How does a small helical protein hold on to a surface where oily patches lie right beside charged side chains? Covering the oil is favorable, but a charge that loses its water needs a partner in return. That was the problem posed by our target, an archaeal VapC family toxin from a type II toxin-antitoxin system.

Here was the target: MSEREPSKDFIDSSVFLGSLFDKDEKCFKYLDDLGYSGENIGFVSNLVFGEVLSNLVRREQIDEYLRIDLFKTLATLIDDALFQERLKNLKIEKEDLKRAKEIIEEIGHINDPADALLLAIAVNNNCNKFITIDKEIHEAKKRLSKRYKIVVESP

And here was the starting design, a two-helix minibinder of 67 residues: MLTRRELERLFRRIEELDRRNREAMRRAMADDDDEEFIRLAQIREAYGQSVLFLKGLRRDDDDRRRR

A model of the two together, with the target as the first chain:
């Protein structure tokens, strides 16, 4: 077990939203399987959960009952994964700001400081992959891999 | 215990603050204002943490709706 290290997968908000709201089968299966086989371990930040919450509220087509149910489903999934240590919650550090500035300046396709901060947290915590369905982040895949050895991957 | 209306009001307030926060983060980065950028990120971190607190409201709502 310790001789083969699991992939450290930082999980973007788009994966949670795809699973919960957009019924994206790949997002759902990725989260359902996360951390069970020893092939990976998930990483997030409370920033990711805040972004998921905000996006669910902005989706006007979701009625209030469904929004509350989706929020409770998300909270249960996250709490279970954290308790079982299949998911780890990372805190923001000052060095993450420095890295986020570097990413914006050097990578090119990453213009949103919030996205840059998530990538910075992933890089500074030695994550191997950044799991997302965000097209703009995927456009930066080659530069991120070359500069930081982090692989942008879809679920 | 929050009513459904109060919970929806809280969610709308969080969304409004998050939207303003994202705009402010762009400004703080452009202005090289590190202290403001970190402060804004920590506010977002606090909203995200609330997800785990609201899990506990599920039982009371579920009982009322399912009965």
């Amino acid at each position: 077990m310790s001789e083969r290290e699991p992939s450290k997968d930082f999980i973007d908000s788009s994966v949670f939203l795809g699973s919960l709201f957009d019924k994206d089968e790949k997002c759902f299966k990725y989260l359902d399987d996360l951390g069970y086989s020893g092939e990976n371990i998930g990483f997030v930040s409370n920033l990711v959960f805040g972004e998921v919450l905000s996006n669910l509220v902005r989706r006007e087509q979701i009625d209030e009952y469904l929004r509350i149910d989706l929020f409770k489903t998300l909270a249960t999934l996250i709490d279970d994964a954290l308790f079982q240590e299949r998911l780890k919650n990372l805190k923001i550090e000052k060095e993450d700001l420095k890295r986020a500035k570097e990413i914006i300046e050097e990578i090119g396709h990453i213009n949103d400081p919030a996205d840059a901060l998530l990538l910075a947290i992933a890089v500074n915590n030695n994550c191997n992959k950044f799991i997302t369905i965000d097209k703009e982040i995927h456009e930066a895949k080659k530069r991120l891999s070359k500069r930081y050895k982090i692989v942008v991957e879809s679920p | 215990m929050l009513t459904r209306r109060e919970l929806e009001r809280l969610f709308r307030r969080i969304e409004e603050l998050d939207r303003r926060n994202r705009e402010a983060m762009r400004r703080a980065m452009a202005d090289d204002d590190d202290e403001e950028f970190i402060r804004l990120a920590q506010i977002r971190e606090a909203y995200g943490q609330s997800v785990l607190f609201l899990k506990g409201l599920r039982r009371d709502d579920d009982d009322r709706r399912r009965r």

Every structure and outcome we will meet was predicted by a model, and none came from an experiment. Each step mutated the running best, which at first was the starting design, and mutations always refer to the binder.

## Step 1: R26W+E45Y+K55N

We begin with three charged binder residues. R26 paired with target D112 and touched P113, E45 lay against target N46 and hydrogen-bonded to the backbone of I92, and K55 paired with target D79.

The sequence containing R26W+E45Y+K55N was predicted to bind the target far more loosely. No reliable pose emerged. Removing several polar links at once was probably too much, though we cannot apportion the blame.

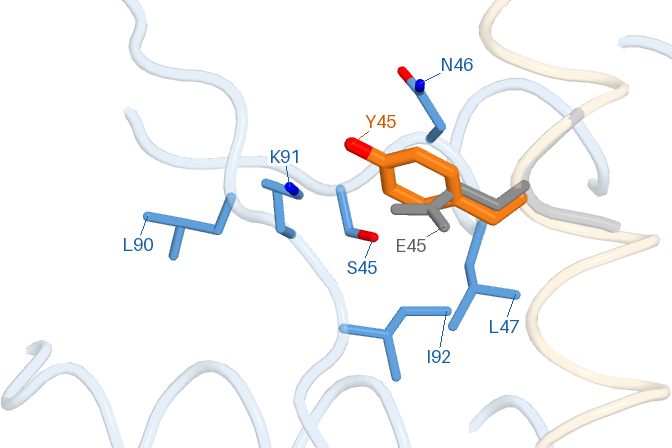
E45Y is shown near target N46 and I92, with the old side chain gray, the new one orange and target residues blue. In every panel, a dashed line is a polar contact in that particular model; the description keeps to bonds found in a majority of the models.

## Step 2: M29Y+I38E+D61V

Binder M29 rested on target K101, I104 and P113, I38 touched target L97, and the loop residue D61 had no lasting contact.

In the M29Y+I38E+D61V variant, the binder's modelled hold was weaker. Y29 kept the same neighbors and E38 added a salt bridge to target K94, but binder D34 and F37 lost their packing on target L97 and L117, respectively. Perhaps a new charge disturbed that oily patch.

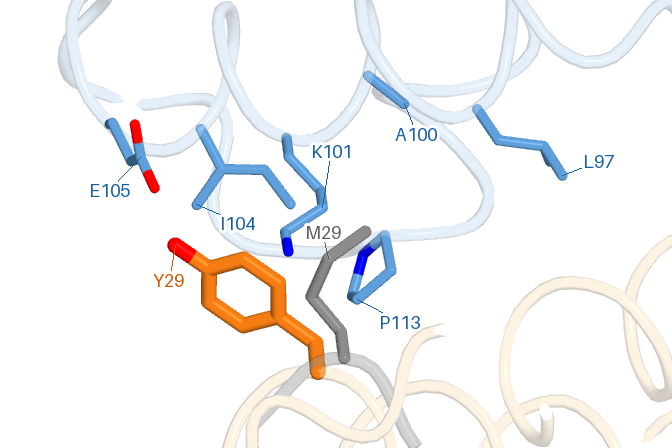
M29Y is shown with target K101, I104 and P113.

## Step 3: R22F+E45D

On the binder's first helix, R22 formed a salt bridge with target D112. On the second, E45 reached target N46 and I92.

The computed interaction between the target and the R22F+E45D variant suffered. D45 hydrogen-bonded to N46 instead of the I92 backbone, while F22 lay against D112. A phenyl ring cannot balance a carboxylate's charge, which made R22F the likelier culprit.

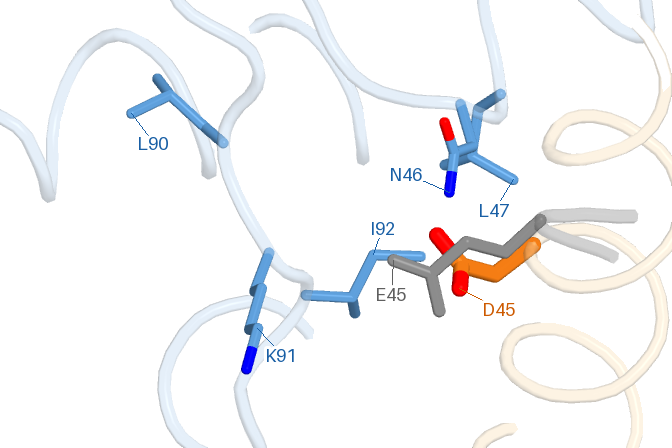
E45D is shown beside target N46 and I92.

## Step 4: R44L+E45K

Now take two neighbors on the second helix. R44 only grazed target N46, L47, E51 and A114, while E45 held its hydrogen bond to the backbone of target I92.

With R44L+E45K, the predicted association seemed to deteriorate sharply. The binder could not be placed with confidence. Lysine cannot accept a hydrogen bond as a carboxylate does, which offers one explanation, but losing the arginine may also have mattered.

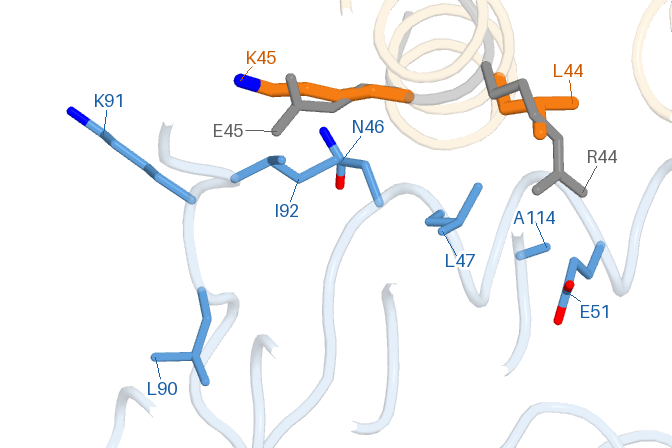
R44L and E45K are shown with target N46, L47, E51 and I92.

## Step 5: R4N+R44H+E45V

The same pair, near target N46, changed again, together with binder R4, which lay on target E64, Y65 and I68 and paired with E64.

The sequence containing R4N+R44H+E45V bound far more loosely in the prediction, again without a trustworthy pose. Valine offers no polar group at position 45, so the missing acid was a plausible cause, though not an isolated one.

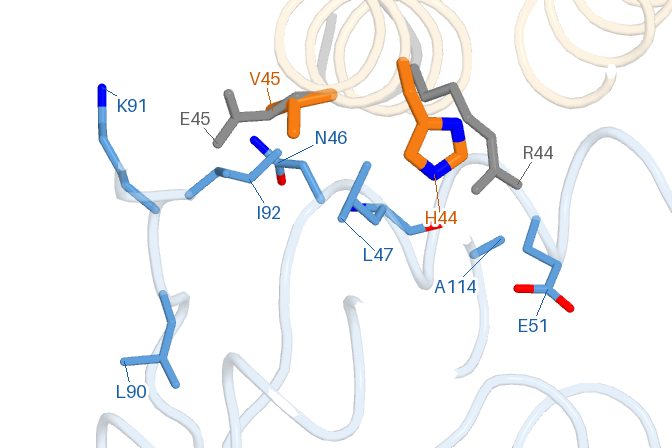
R44H and E45V, with the variant laid onto the earlier design's pose, are shown near target N46, L47 and I92.

## Step 6: E15L

Here was a single mutation. Binder E15 lay against target V57 and formed a salt bridge with target R58.

In the E15L variant, the predicted hold on the target was weaker. Leucine touched both residues but could not pair with the arginine. New contacts elsewhere, including a salt bridge from binder R44 to target E51, apparently did not compensate in this background.

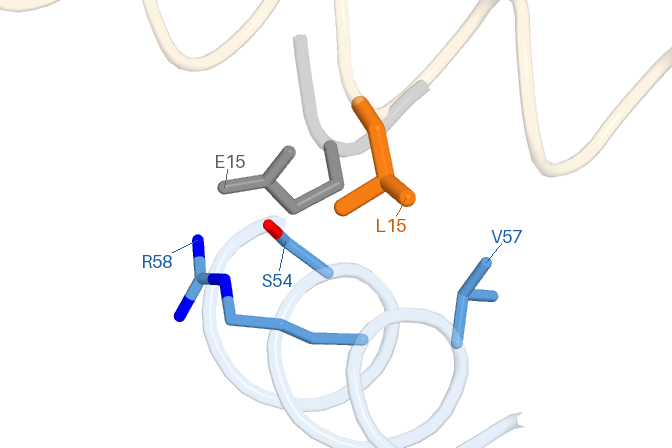
E15L is shown with target S54, V57 and R58.

## Step 7: R19D+E45D

Binder R19 had no steady partner, and E45 still sat against target N46 and I92.

The modelled interaction between the target and the R19D+E45D variant benefited, and this became the running best. D19 formed a salt bridge with target R58, while binder E15 withdrew from target V57 and R58. D45 again hydrogen-bonded to N46. Since E45D had also appeared in a losing combination, the charge reversal at 19 looked the likelier source of the gain, although neither was tested alone.

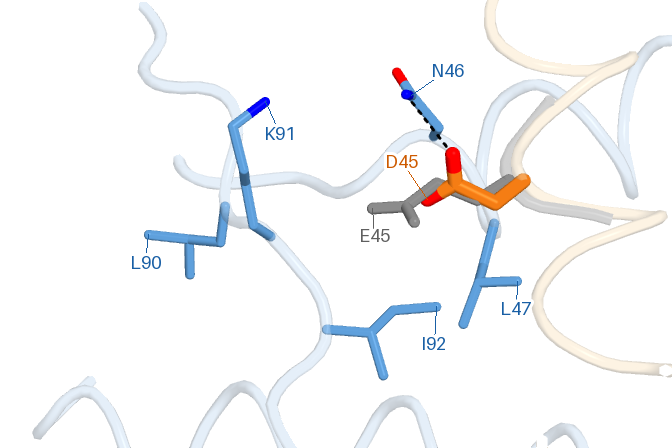
E45D is shown among target N46, L47 and I92.

## Step 8: R44Y+G48F

Binder R44 now rested on target L47 and G50, while G48 just brushed target N46, F49, G50 and L53.

With R44Y+G48F, the computed association seemed to deteriorate greatly, and no dependable pose remained. Glycines let helices approach closely, so two aromatic rings may simply have found no room.

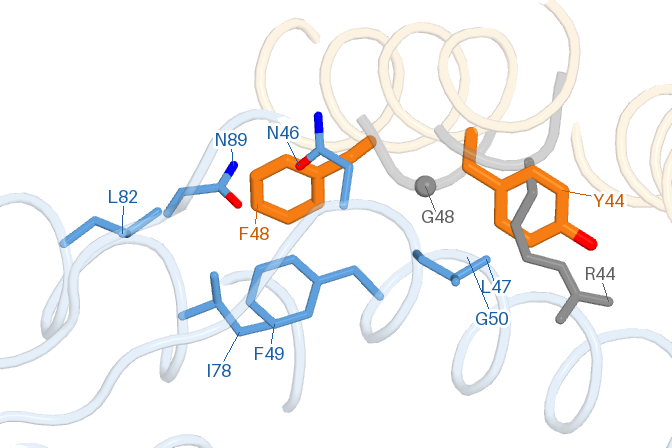
R44Y and G48F are shown with target N46, L47, F49 and G50.

## Step 9: L10M+D34Y

Binder L10 scarcely reached target F71, and D34 formed a salt bridge with target K101.

The sequence containing L10M+D34Y was expected to bind much more loosely. M10 settled against F71 and Y34 against K101, but the salt bridge was gone, and binder M29 lost touch with K101 too. Packing was probably a poor substitute for charge pairing there.

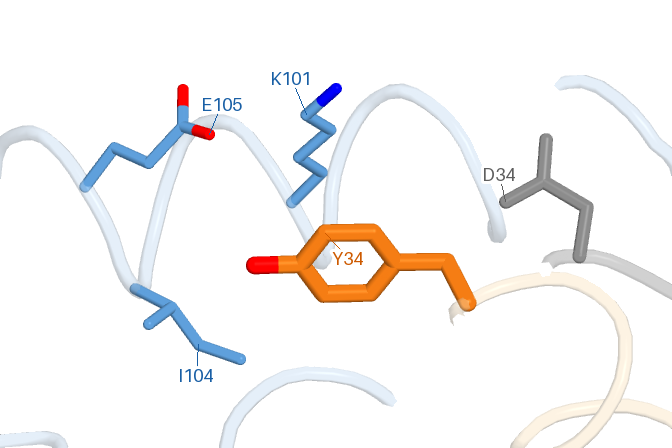
D34Y is shown near target K101, I104 and E105.

## Step 10: E8M

Binder E8 lay against target E64, one negative charge beside another.

In the E8M variant, the binder's computed hold was essentially unchanged, so the mutation was not kept. Methionine removed the like-charge pairing and touched target E64 and I68. The contacts do not explain why this brought no gain.

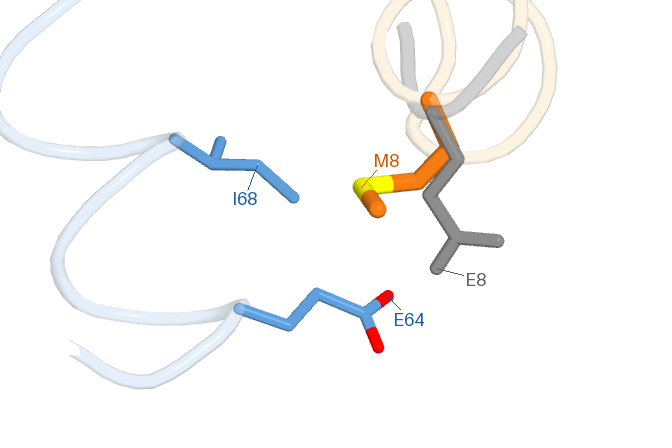
E8M is shown with target E64 and I68.

## Step 11: K55L

Near the end of the binder's second helix, K55 formed a salt bridge with target D79.

The predicted interaction between the target and the K55L variant suffered badly. Leucine lay on target F71 and A75 instead, and contacts shifted along the binder's first helix. In this particular sequence, the new packing apparently could not repay the lost link to D79.

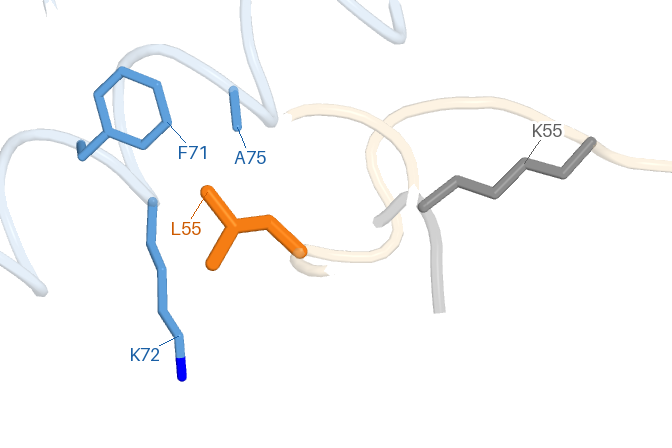
K55L is shown with target F71, K72 and A75, the old binder laid onto the new pose.

## Step 12: R44E+R65H

Binder R44 lay on target L47 and G50, while R65, in the tail, had no regular contact.

With R44E+R65H, the modelled association seemed to deteriorate severely, leaving no convincing pose. An acid at 44 might be repelled by nearby target E51. Every replacement of R44 had now accompanied a lost pose, suggesting that arginine itself suited the spot, although it never changed alone.

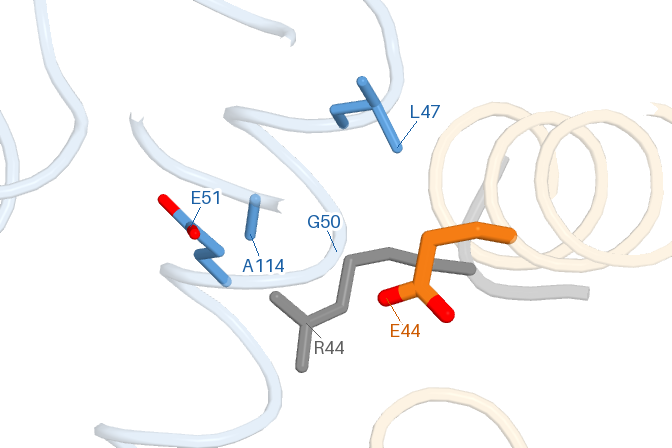
R44E is shown with target L47, G50, E51 and A114.

## Step 13: D19N+Q49H

Binder D19 paired with target R58, and Q49 leaned on target N46.

The sequence containing D19N+Q49H was computed to bind more loosely. N19 made a hydrogen bond to the arginine in place of the salt bridge, and H49 hardly reached N46. This fitted a preference for negative charge at 19, though Q49H may have contributed.

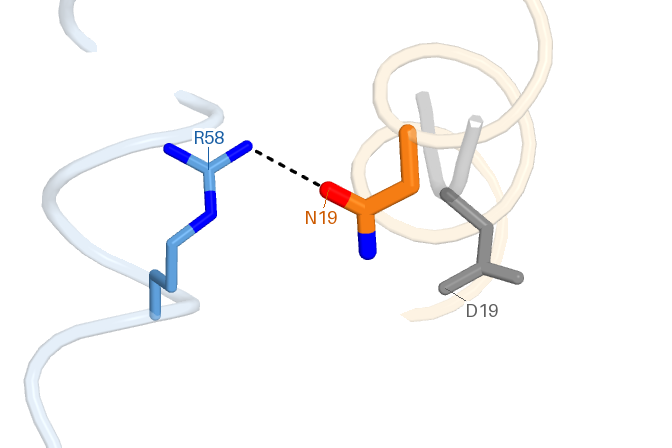
D19N is shown with target R58.

## Step 14: M29E

We return to binder M29, nestled among target K101, I104 and P113.

In the M29E variant, the predicted hold was far weaker. You might have expected glutamate to pair with K101, but it kept only the contact with P113. This site probably called for a nonpolar surface to cover the isoleucine and the lysine's hydrocarbon stem.

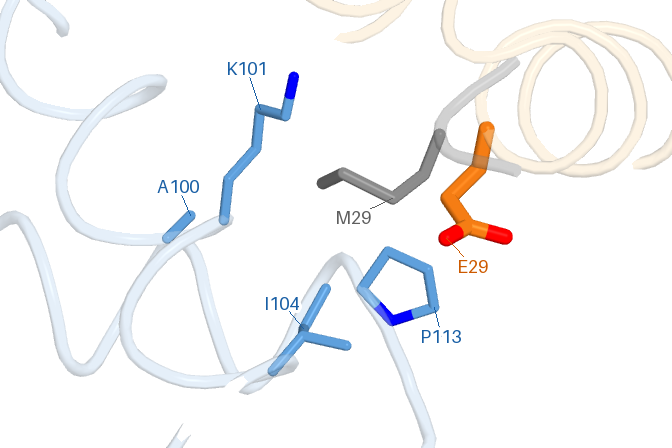
M29E is shown among target A100, K101, I104 and P113.

## Step 15: R4H+R65W

These mutations sat at opposite ends of the binder's sequence. R4 rested on target Y65 and I68, and R65 had no steady partner.

The computed interaction between the target and the R4H+R65W variant was about the same, and the running best stayed. H4 kept both contacts and added target E64, while W65 found no partner. Histidine seemed able to supply the packing that arginine had.

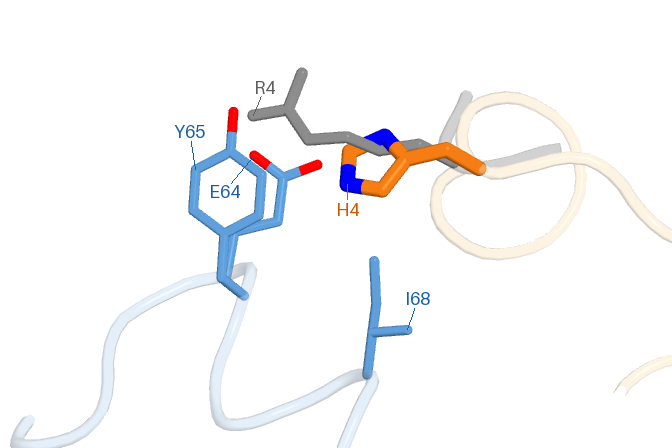
R4H is shown with target E64, Y65 and I68.

## Step 16: E8M+E15A+M29Y

Binder E8 still sat beside target E64, E15 only skimmed target V57 and R58, and M29 covered target K101, I104 and P113.

With E8M+E15A+M29Y, the predicted association seemed to improve, giving a new running best. M8 touched target L56, E64, R67 and I68, A15 tucked against target S54 and V57, and Y29 kept methionine's partners.

With binder D19 serving target R58, the acid at 15 may have become dispensable, and a small replacement may have let the helix settle. Still, E8M had been neutral alone and M29Y had been in a losing set, so the credit belonged to the combination.

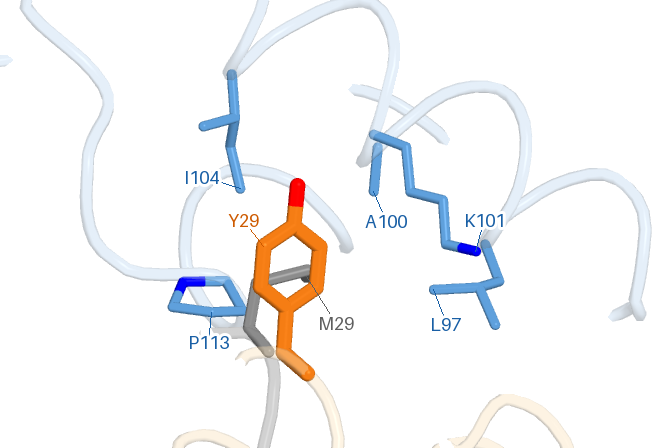
M29Y is shown with target L97, K101, I104 and P113.

## Step 17: K55L

In the new running best, binder K55 touched target T76 and paired with target D79.

The sequence containing K55L was now predicted to bind more tightly, and it became the running best. L55 lay on target F71, K72 and A75, and binder L57 gained a contact with D79.

Why the reversal from step 11? In this design the binder's own R58 paired with D79, so leucine may have added oily contact without leaving that acid unattended. That is an inference, but the mutation's effect clearly depended on its background.

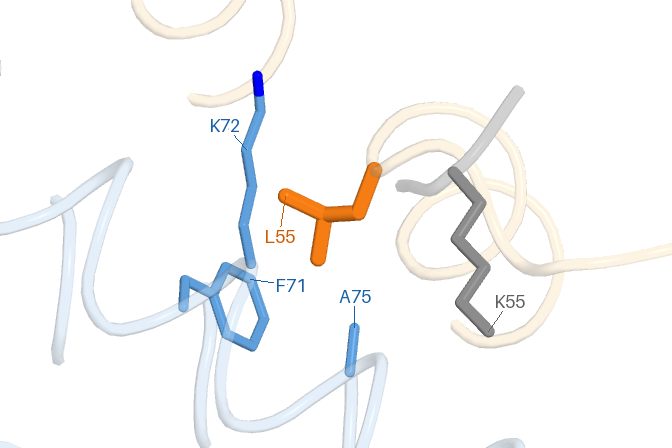
K55L is shown beside target F71, K72 and A75, the old binder laid onto the new pose.

## Step 18: M25L+R58L

Binder M25 touched target A114, and binder R58 held target D79 through a salt bridge and a backbone hydrogen bond.

In the M25L+R58L variant, the modelled hold was far weaker. L25 had no stable contact, L58 moved onto target F71 and K72, and binder R4 and L7 lost contacts as well. Giving up the pairing with D79 was a likely cost, though it cannot be separated from M25L.

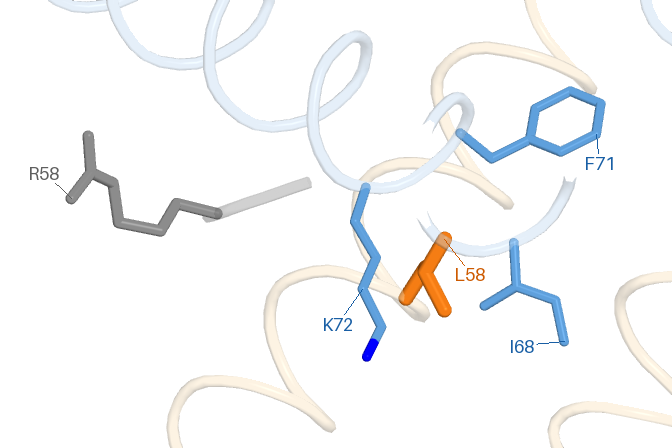
R58L is shown with target I68, F71 and K72, the old binder laid onto the new pose.

## What the target asked of a binder

The best design overall came from step 17. It carried E8M+E15A+R19D+M29Y+E45D+K55L and was predicted to bind far better than the start, with a confidently modelled interface.

Its sequence was: MLTRRELMRLFRRIAELDDRNREAMRRAYADDDDEEFIRLAQIRDAYGQSVLFLLGLRRDDDDRRRR

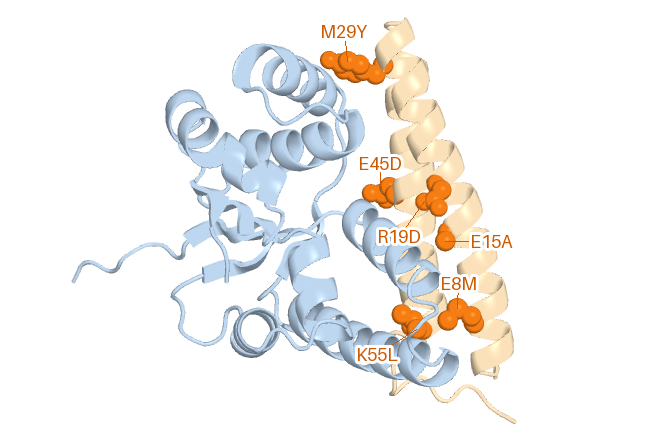
The whole final complex is shown with the target pale blue, the binder pale orange and side chains that differ from the start as orange spheres.

The predictions favored nonpolar cover over two patches. Binder M8, F11, I14, a small A15, V51 and L55 covered the region around target L53, V57, I68 and F71. Binder Y29, F37 and I38 covered target L97, I104 and P113, with methionine also serving at 29.

Around those patches, they favored matched charges: binder acids at 19 for target R58 and at 34 for target K101, arginines at 22 and 26 for target D112, and a positive residue at 55 or 58 within reach of target D79. In the middle, they favored an acid at 45 to hydrogen-bond near target N46 and I92, arginine at 44 and probably little bulk at 48. Much of this evidence came from combined mutations.

They disfavored an acid at 29, and generally disfavored trading a salt bridge for packing unless another binder residue could look after the target's charge.